How does a small protein hold on to a surface that is both greasy and strongly positive? That is the problem posed by this site on the integrase from Caballeronia. The site is built mostly from helices. Alanines and a few larger nonpolar side chains offer shallow places to bury something greasy, while lysines and arginines stand around and between them. A binder therefore needs nonpolar side chains where the surface is greasy, acids where it is positive, and the right choice wherever the two meet.

The integrase sequence, which may be one domain of the protein, is: MLKGTVNVFEVGQRLHIVKQDMIKRRAAAAGAEGVSVVEERKIASAFYKLVQTEMGFSQATTAQYVRVYKRFADSKHRSQVEALFTAGDLALLVPFPDDELDNVVSAKEANPGMTRNQLKQRLGARKAGELVLDCRPEHSPPRP
The binder is a 93-residue helical miniprotein, and its starting sequence is: MKEKLTKKDKEVYEKLIKYADQFIEAMEKGEEYFELQSNVKEKLMALFNSKEYQNLSDKLKDANIEFIEAVFDGNLEAMKEKLKEVKKAFKEN

Every structure here is a computed model, so each statement about binding is a prediction, not a measurement. Each trial makes one or more substitutions in the running best, and a variant replaces it only if the calculation clearly prefers it.

At the start, the binder's F34, F48, M45 and F72 cover nonpolar parts of the target, including A60, F96 and L123. Its acids E42, D62, E66, E69 and D73 face the target's K120, K49, R41, K19 and R67.

What happens if an acid in the middle of the interface becomes greasy? This trial combines E to D at position 28 with D to L at position 62. The binder's E28, in helix 1, has no steady target contact; D62, in helix 4, hydrogen-bonds to the target's S45 and forms a salt bridge with K49. Predicted binding is much weaker, and the running best stays. The model finds no trustworthy placement for the variant, so no new contacts can be read. Leucine's side chain can neither hydrogen-bond nor carry charge, which may be the problem, though the two substitutions are not separated.

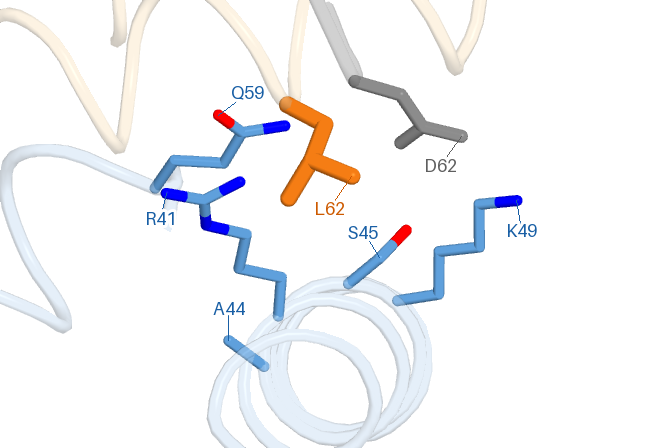
D to L at position 62, with the old side chain in gray, the new one in orange and the target's R41, A44, S45, K49 and Q59 in blue, the variant being laid onto the earlier design's pose. Dashes in these pictures mark polar contacts in a single prediction; the description keeps to bonds found in a majority of the models.

Can the binder trade polarity for grease in two places and grease for polarity in a third? The substitutions are E to L at position 31, F to S at position 48 and D to W at position 58. E31 sits in a loop without steady contact, F48 in helix 2 rests against the target's A60, and D58 in helix 4 lies against K49. The set is strongly disfavored by the calculation, so the running best is kept. Again there is no reliable pose to inspect. Serine is too small and polar to replace phenylalanine's nonpolar surface, which may contribute, but the three changes arrive together.

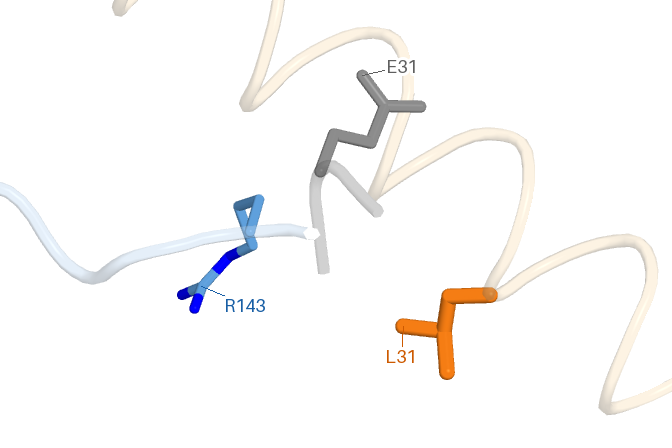
E to L at position 31, laid onto the earlier design's pose, with the target's R143 drawn.

Does helix 2 accept a proline where it meets a lysine? Here Q to E at position 37 joins E to P at position 42. The binder's Q37 only grazes the target's K127, while E42 forms a salt bridge with K120. Predicted binding is much weaker, and nothing is carried forward. The model offers no dependable pose. Proline removes the acid's charge and tends to disrupt a helix, so it is a plausible culprit, but the pair is not tested apart.

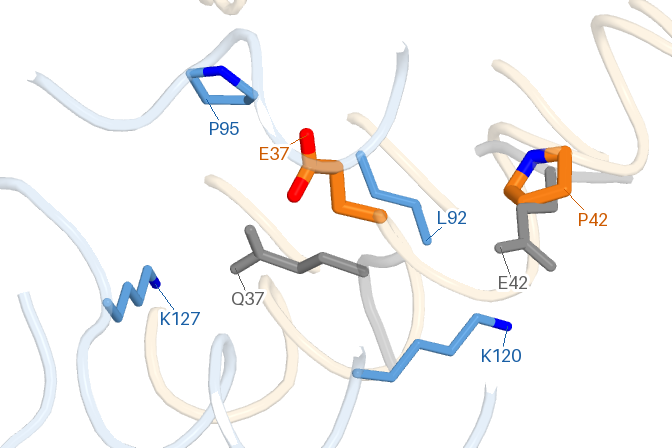
Q to E at position 37 and E to P at position 42, laid onto the earlier design's pose, with the target's L92, P95, K120 and K127 drawn.

Can residues that touch nothing still matter? This trial makes E to P at position 31, in the loop before helix 2, and K to Q at position 41, within that helix. Neither old residue has a steady target contact. Predicted binding is much stronger, and both substitutions enter the running best. Neither new residue gains a steady contact, but the whole pose shifts: F34 now reaches the target's L92 and I68 reaches A60, while D62 loses its salt bridge with K49. These contacts do not explain so large a gain, and the credit cannot be divided.

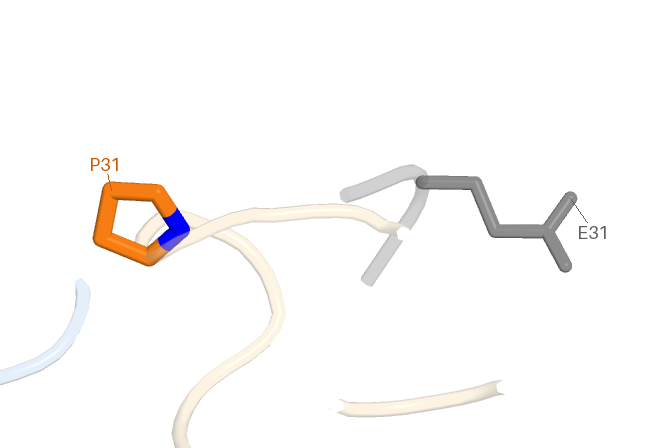
E to P at position 31, with the old binder laid onto the new pose and no target residue close enough to be drawn.

Must the greasy residue at position 72 be aromatic? The substitution is F to M. The binder's F72, in helix 4, lies against the target's A60, A63, Q64 and R67. Predicted binding is essentially unchanged, so F72 stays in the running best. M72 still covers A60, A63 and Q64, and its backbone hydrogen-bonds to R67. Methionine is also large and nonpolar, which probably lets it stand in.

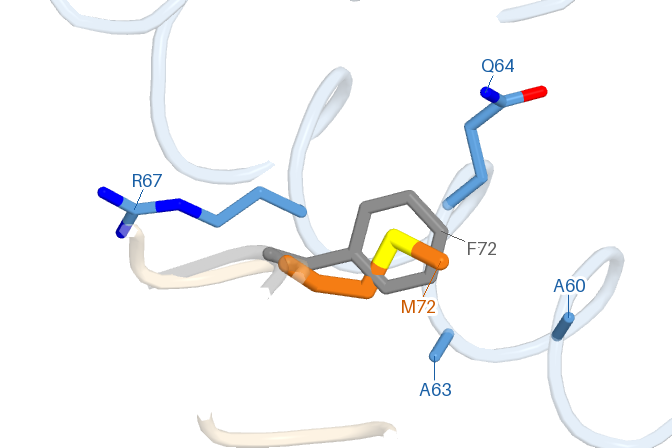
F to M at position 72, beside the target's A60, A63, Q64 and R67.

Does a lysine at the edge of helix 4 earn its charge? The substitution is K to Q at position 61, where the old side chain makes only slight contact with the target's Q59. The calculation sees no real difference, and K61 is retained. Q61 makes the same slight contact, while M45 elsewhere loses its hold on A60. A side chain this marginal probably has little influence with or without its charge.

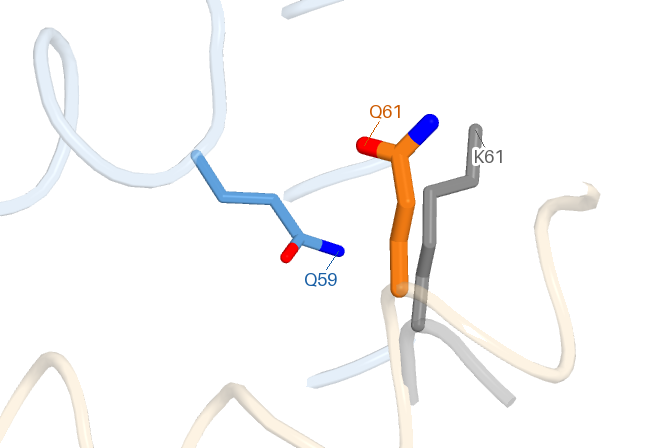
K to Q at position 61, near the target's Q59.

Would a full negative charge serve better than a neutral side chain opposite a lysine? This trial pairs N to D at position 39, in helix 2, with Y to H at position 53, in helix 3. N39 hydrogen-bonds to the target's K120, and Y53 just reaches Q59. Predicted binding is much weaker, and the running best holds. D39 does form a salt bridge with K120, but H53 has no steady contact. Q54 gains contacts with the target's Q52 and Q59, while F34 loses L92 and both M45 and I68 lose A60. The lost nonpolar contacts may outweigh the new charge pair; which substitution causes them is unknown.

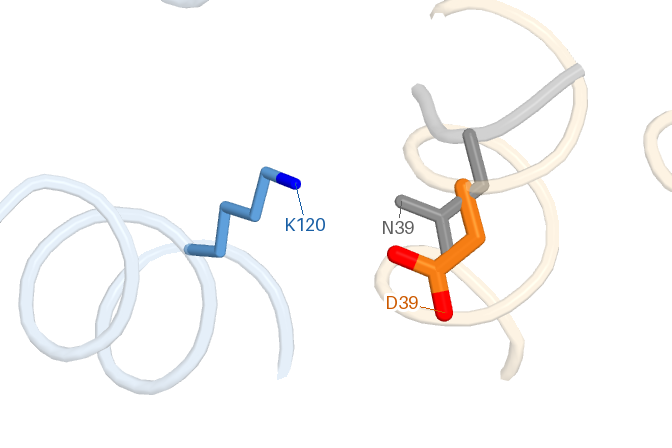
N to D at position 39, facing the target's K120.

What do changes away from the interface do? The substitutions are K to E at position 43, in helix 2, and V to I at position 86, in helix 5. Neither old residue has a steady target contact. The prediction hardly moves, and neither change is kept. The new side chains also lack steady contacts, which probably explains the small effect.

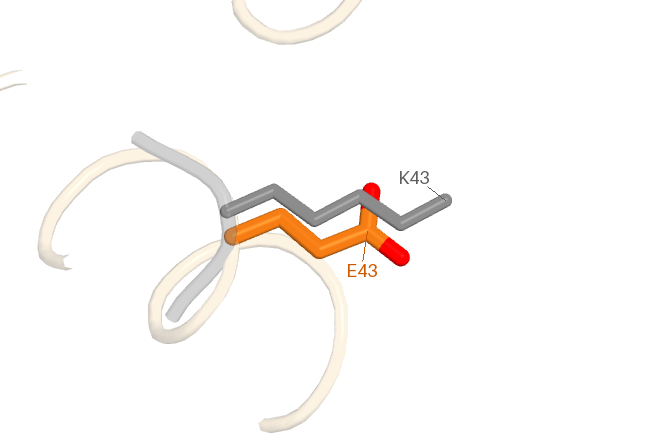
K to E at position 43, with no target residue close enough to be drawn.

Can position 72 carry a positive charge if its neighbor keeps a negative one? This trial makes F to R at position 72 and D to E at position 73. F72 covers the target's A60, A63, Q64 and R67, and D73 forms a salt bridge with R67. The pair is strongly disfavored by the calculation, and the running best is unchanged. No credible pose emerges. Arginine puts charge where a nonpolar side chain sat, close to the target's own R67, so repulsion is a reasonable suspicion, though the neighboring change is not isolated.

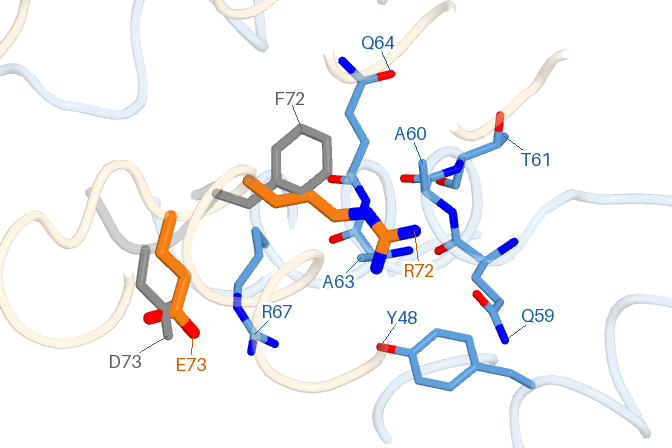
F to R at position 72 and D to E at position 73, laid onto the earlier design's pose, with the target's Y48, Q59, A60, T61, A63, Q64 and R67 drawn.

Is a shorter acid as good as a longer one? The substitution is E to D at position 42, in helix 2, where E42 forms a salt bridge with the target's K120. Predicted binding is stronger, and D42 joins the running best. D42 forms salt bridges with both R116 and K120, and the backbone of K61 gains a hydrogen bond to Q59. Pairing one acid with two positive residues is the likely benefit.

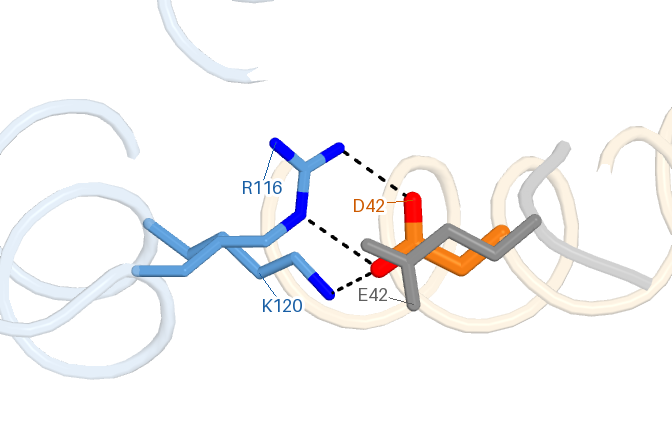
E to D at position 42, with the target's R116 and K120.

Does V to I at position 86 matter when made alone? V86, in helix 5, has no steady target contact. Predicted binding is about the same, so V86 remains for now. I86 touches nothing steadily either. D62 gains a hydrogen bond to the target's Q59, but D58 loses its contact with K49, the K61 backbone loses its bond to Q59, and E85 loses a salt bridge with R41. The contacts do not show why these shifts leave the prediction level.

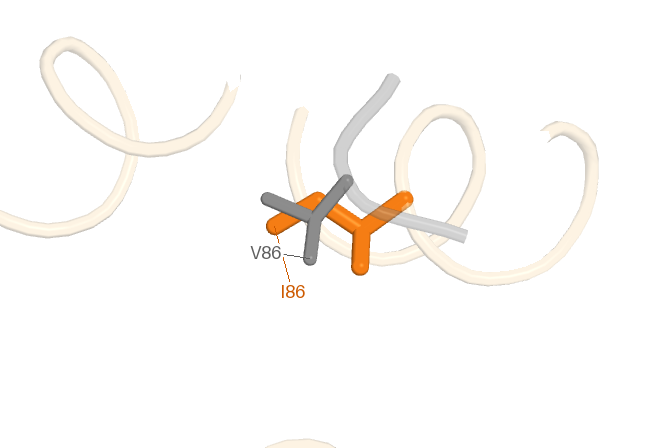
V to I at position 86, with no target residue close enough to be drawn.

Can the end of helix 4 give up an acid and gain an aromatic ring? The substitutions are D to A at position 73, G to F at position 74 and V to I at position 86. D73 touches the target's R67 and forms a salt bridge with it; G74, in the following loop, and V86 have no steady contacts. Predicted binding is stronger, and all three are carried forward. A73 still touches R67 without the salt bridge, while F74 covers V94 and P95. That new nonpolar contact may repay the lost charge pair. V86I alone made no difference, but the other two are not separated.

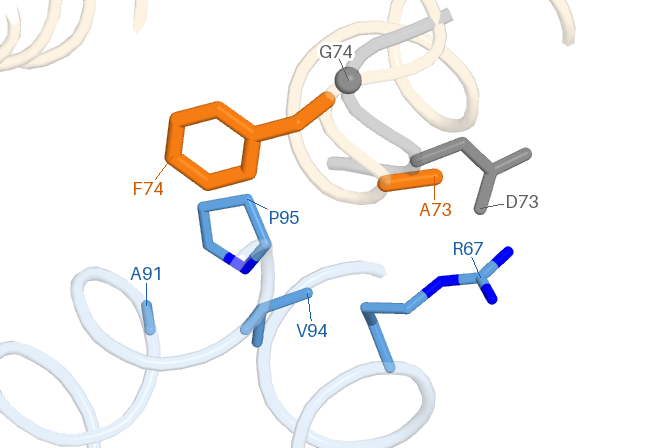
D to A at position 73 and G to F at position 74, with the target's R67, A91, V94 and P95.

Does position 62 accept leucine in this improved setting? D to L at position 62 comes with D to S at position 58. D62 touches the target's S45 and hydrogen-bonds to S45 and Q59; D58 has only a slight contact with K49. Predicted binding is much weaker, and the running best stands. The variant has no reliable pose. Leucine's side chain cannot replace those hydrogen bonds, a likely handicap, though D58S may also contribute.

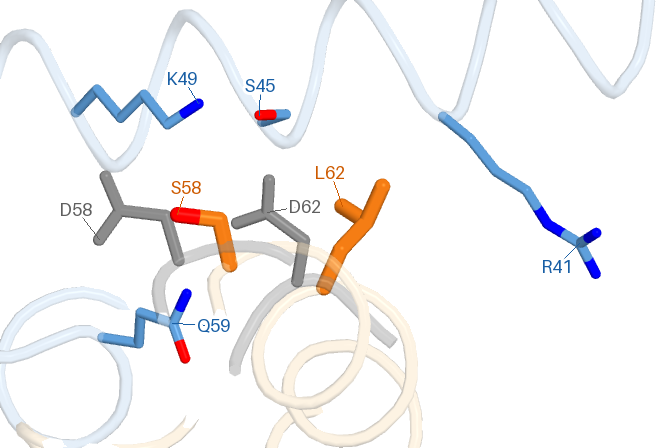
D to S at position 58 and D to L at position 62, laid onto the earlier design's pose, with the target's R41, S45, K49 and Q59 drawn.

Can the charge at position 32 be reversed? This trial makes E to K there, with A to F at position 63 and N to D at position 75. The binder's E32, in a loop, rests against the target's K127; its A63 and N75 have no steady target contact. The calculation shows no meaningful change, and none of the three is kept. K32 only skims G124 and A128, while F63 and D75 remain without steady contacts. F34 regains G124, and D62 loses Q59. The contacts do not settle why the result is level.

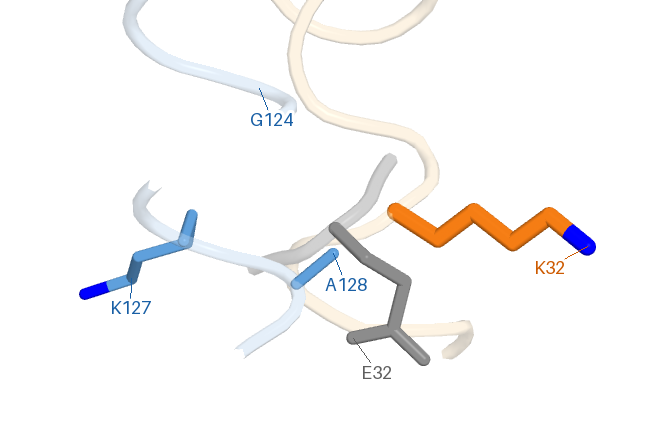
E to K at position 32, near the target's G124, K127 and A128.

How much bulk does the middle of helix 4 need? The substitutions are I to V at position 65 and A to S at position 73. I65 touches the target's A44, Y48 and Q59, and A73 touches R67. Predicted binding stays level, and the running best is retained. V65 keeps Y48 and Q59 but loses A44, and S73 makes only a faint contact with R67. Valine is smaller but still nonpolar, which may be enough here.

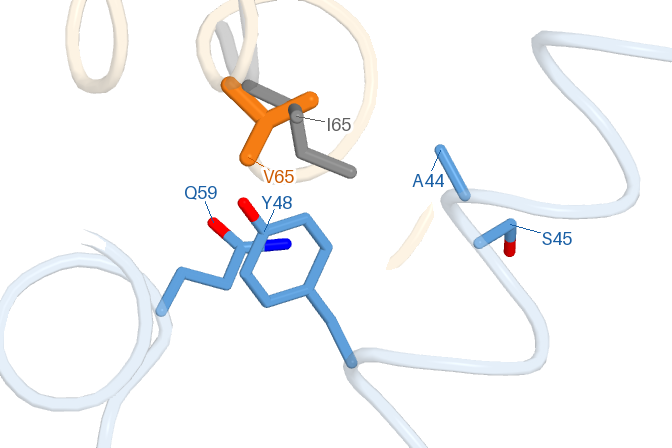
I to V at position 65, with the target's A44, S45, Y48 and Q59.

What if position 32 is greasy instead of charged? The substitution is E to V, replacing an acid that rests against the target's K127. The prediction is again about the same, and E32 stays. V32 touches K127, A128 and L131. Its nonpolar side chain suits the added alanine and leucine, but those contacts bring no clear predicted gain.

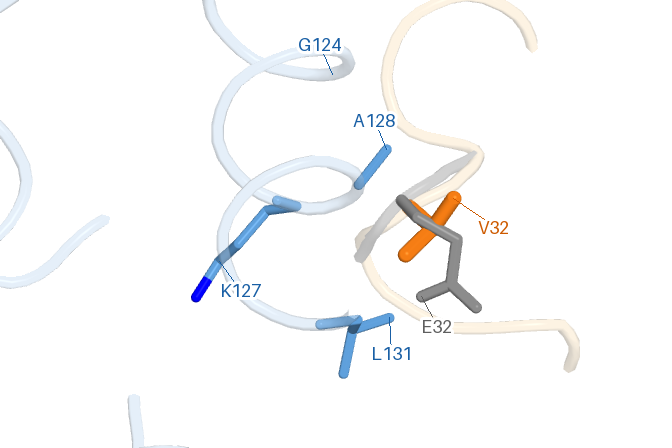
E to V at position 32, with the target's G124, K127, A128 and L131.

Can helix 2 exchange its greasy and acidic anchors for other side chains? This trial makes F to Q at position 34, E to Y at position 35 and D to Y at position 42. F34 covers the target's L92, F96 and L123; E35 lightly touches K120 and Q121; D42 forms salt bridges with R116 and K120. Predicted binding is weaker, and the running best remains. Q34 touches K120 and L123 and hydrogen-bonds to K120's backbone. Y35 touches K120 and Q121 and hydrogen-bonds to N117's backbone, but Y42 has no steady contact. Losing nonpolar cover and two charge pairs may cost more than the new hydrogen bonds return, with no single change to blame.

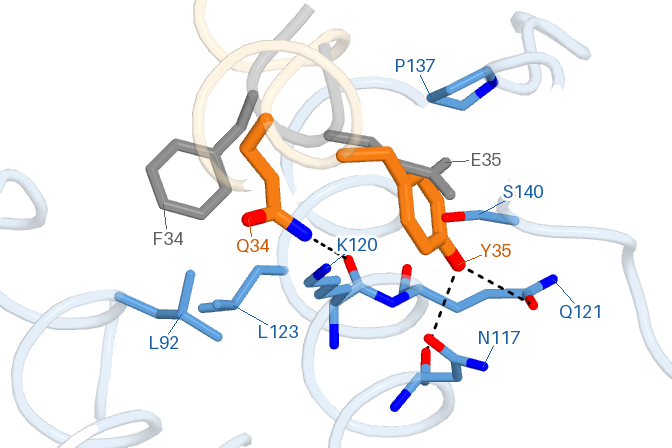
F to Q at position 34 and E to Y at position 35, with the target's L92, N117, K120, Q121, L123, P137 and S140.

Does a ring at position 45 help, and can position 73 take an acid again? The substitutions are M to F at position 45, in helix 2, and A to E at position 73, in helix 4. M45 touches the target's A60, and A73 touches R67. The calculation favors neither version, so the running best is kept. F45 reaches A60, T61 and Q64, E73 still touches R67, and N49 gains a hydrogen bond to T61. The extra contacts bring no clear predicted gain, and the contacts do not explain why.

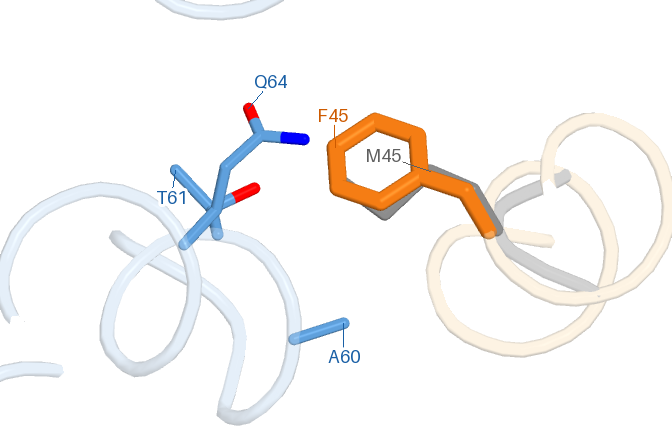
M to F at position 45, with the target's A60, T61 and Q64.

Can three contact positions be trimmed or made more polar? Here E to S at position 35 joins N to G at position 39 and F to H at position 74. E35 lightly touches the target's K120 and Q121, N39 hydrogen-bonds to K120, and F74 covers V94 and P95. Predicted binding is weaker, and the running best is unchanged. S35 and G39 make only slight contact with K120, and H74 keeps P95 but loses V94. F72 gains contacts with A63 and R67. Glycine has no side chain to replace asparagine's hydrogen bond, and histidine is more polar than phenylalanine; either could contribute.

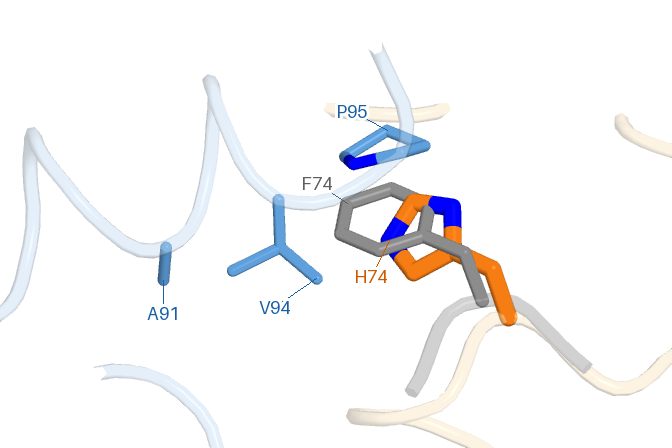
F to H at position 74, with the target's A91, V94 and P95.

The overall best is therefore the design that carries P31, Q41, D42, A73, F74 and I86, with predicted binding much stronger than at the start. Its sequence is: MKEKLTKKDKEVYEKLIKYADQFIEAMEKGPEYFELQSNVQDKLMALFNSKEYQNLSDKLKDANIEFIEAVFAFNLEAMKEKLKEIKKAFKEN

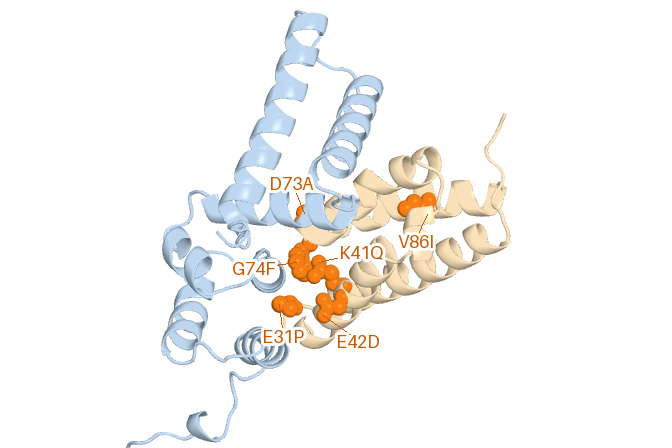
The whole complex, with the target in pale blue, the binder in pale orange and the side chains that differ from the start as orange spheres.

What does this target want from a binder? The predictions favor a nonpolar face bordered by well-placed acids. In helix 2, F34 covers the target's L92, F96 and L123, while M45 and F48 meet A60. In helix 4, I65 and I68 continue the nonpolar contact, and F72 also meets A60. Size is somewhat negotiable: methionine at 72 scores level alone, as do valine at 65 and phenylalanine at 45 in paired trials. Polar or charged replacements at 34, 48 and 72 appear only in disfavored combinations, so avoiding them is sensible but not proven. A large nonpolar side chain at 74 is a promising match for V94 and P95, though its gain came with other changes.

Among the polar positions, the clearest lesson is at 42, where aspartate alone improves on glutamate and pairs with both R116 and K120. Proline and tyrosine there occur only in weaker sets. Position 62 seems to want an acid that can hydrogen-bond to S45; leucine fails in both sets that include it. At 39, asparagine's hydrogen bond to K120 is the safer choice, since aspartate and glycine each appear in disfavored sets. E66 pairs with R41, and E69 pairs with K19 and hydrogen-bonds to Y48; both look valuable from their contacts but are never varied.

Other positions are more forgiving. Position 32 tolerates an acid or valine, and lysine in a combined trial, while 73 tolerates alanine, and serine or glutamate in paired trials. The P31 and Q41 pair is worth keeping even though its large predicted benefit remains unexplained. More contacts do not guarantee a better prediction: a new side chain must add something without costing the greasy cover or charge pairs already in place.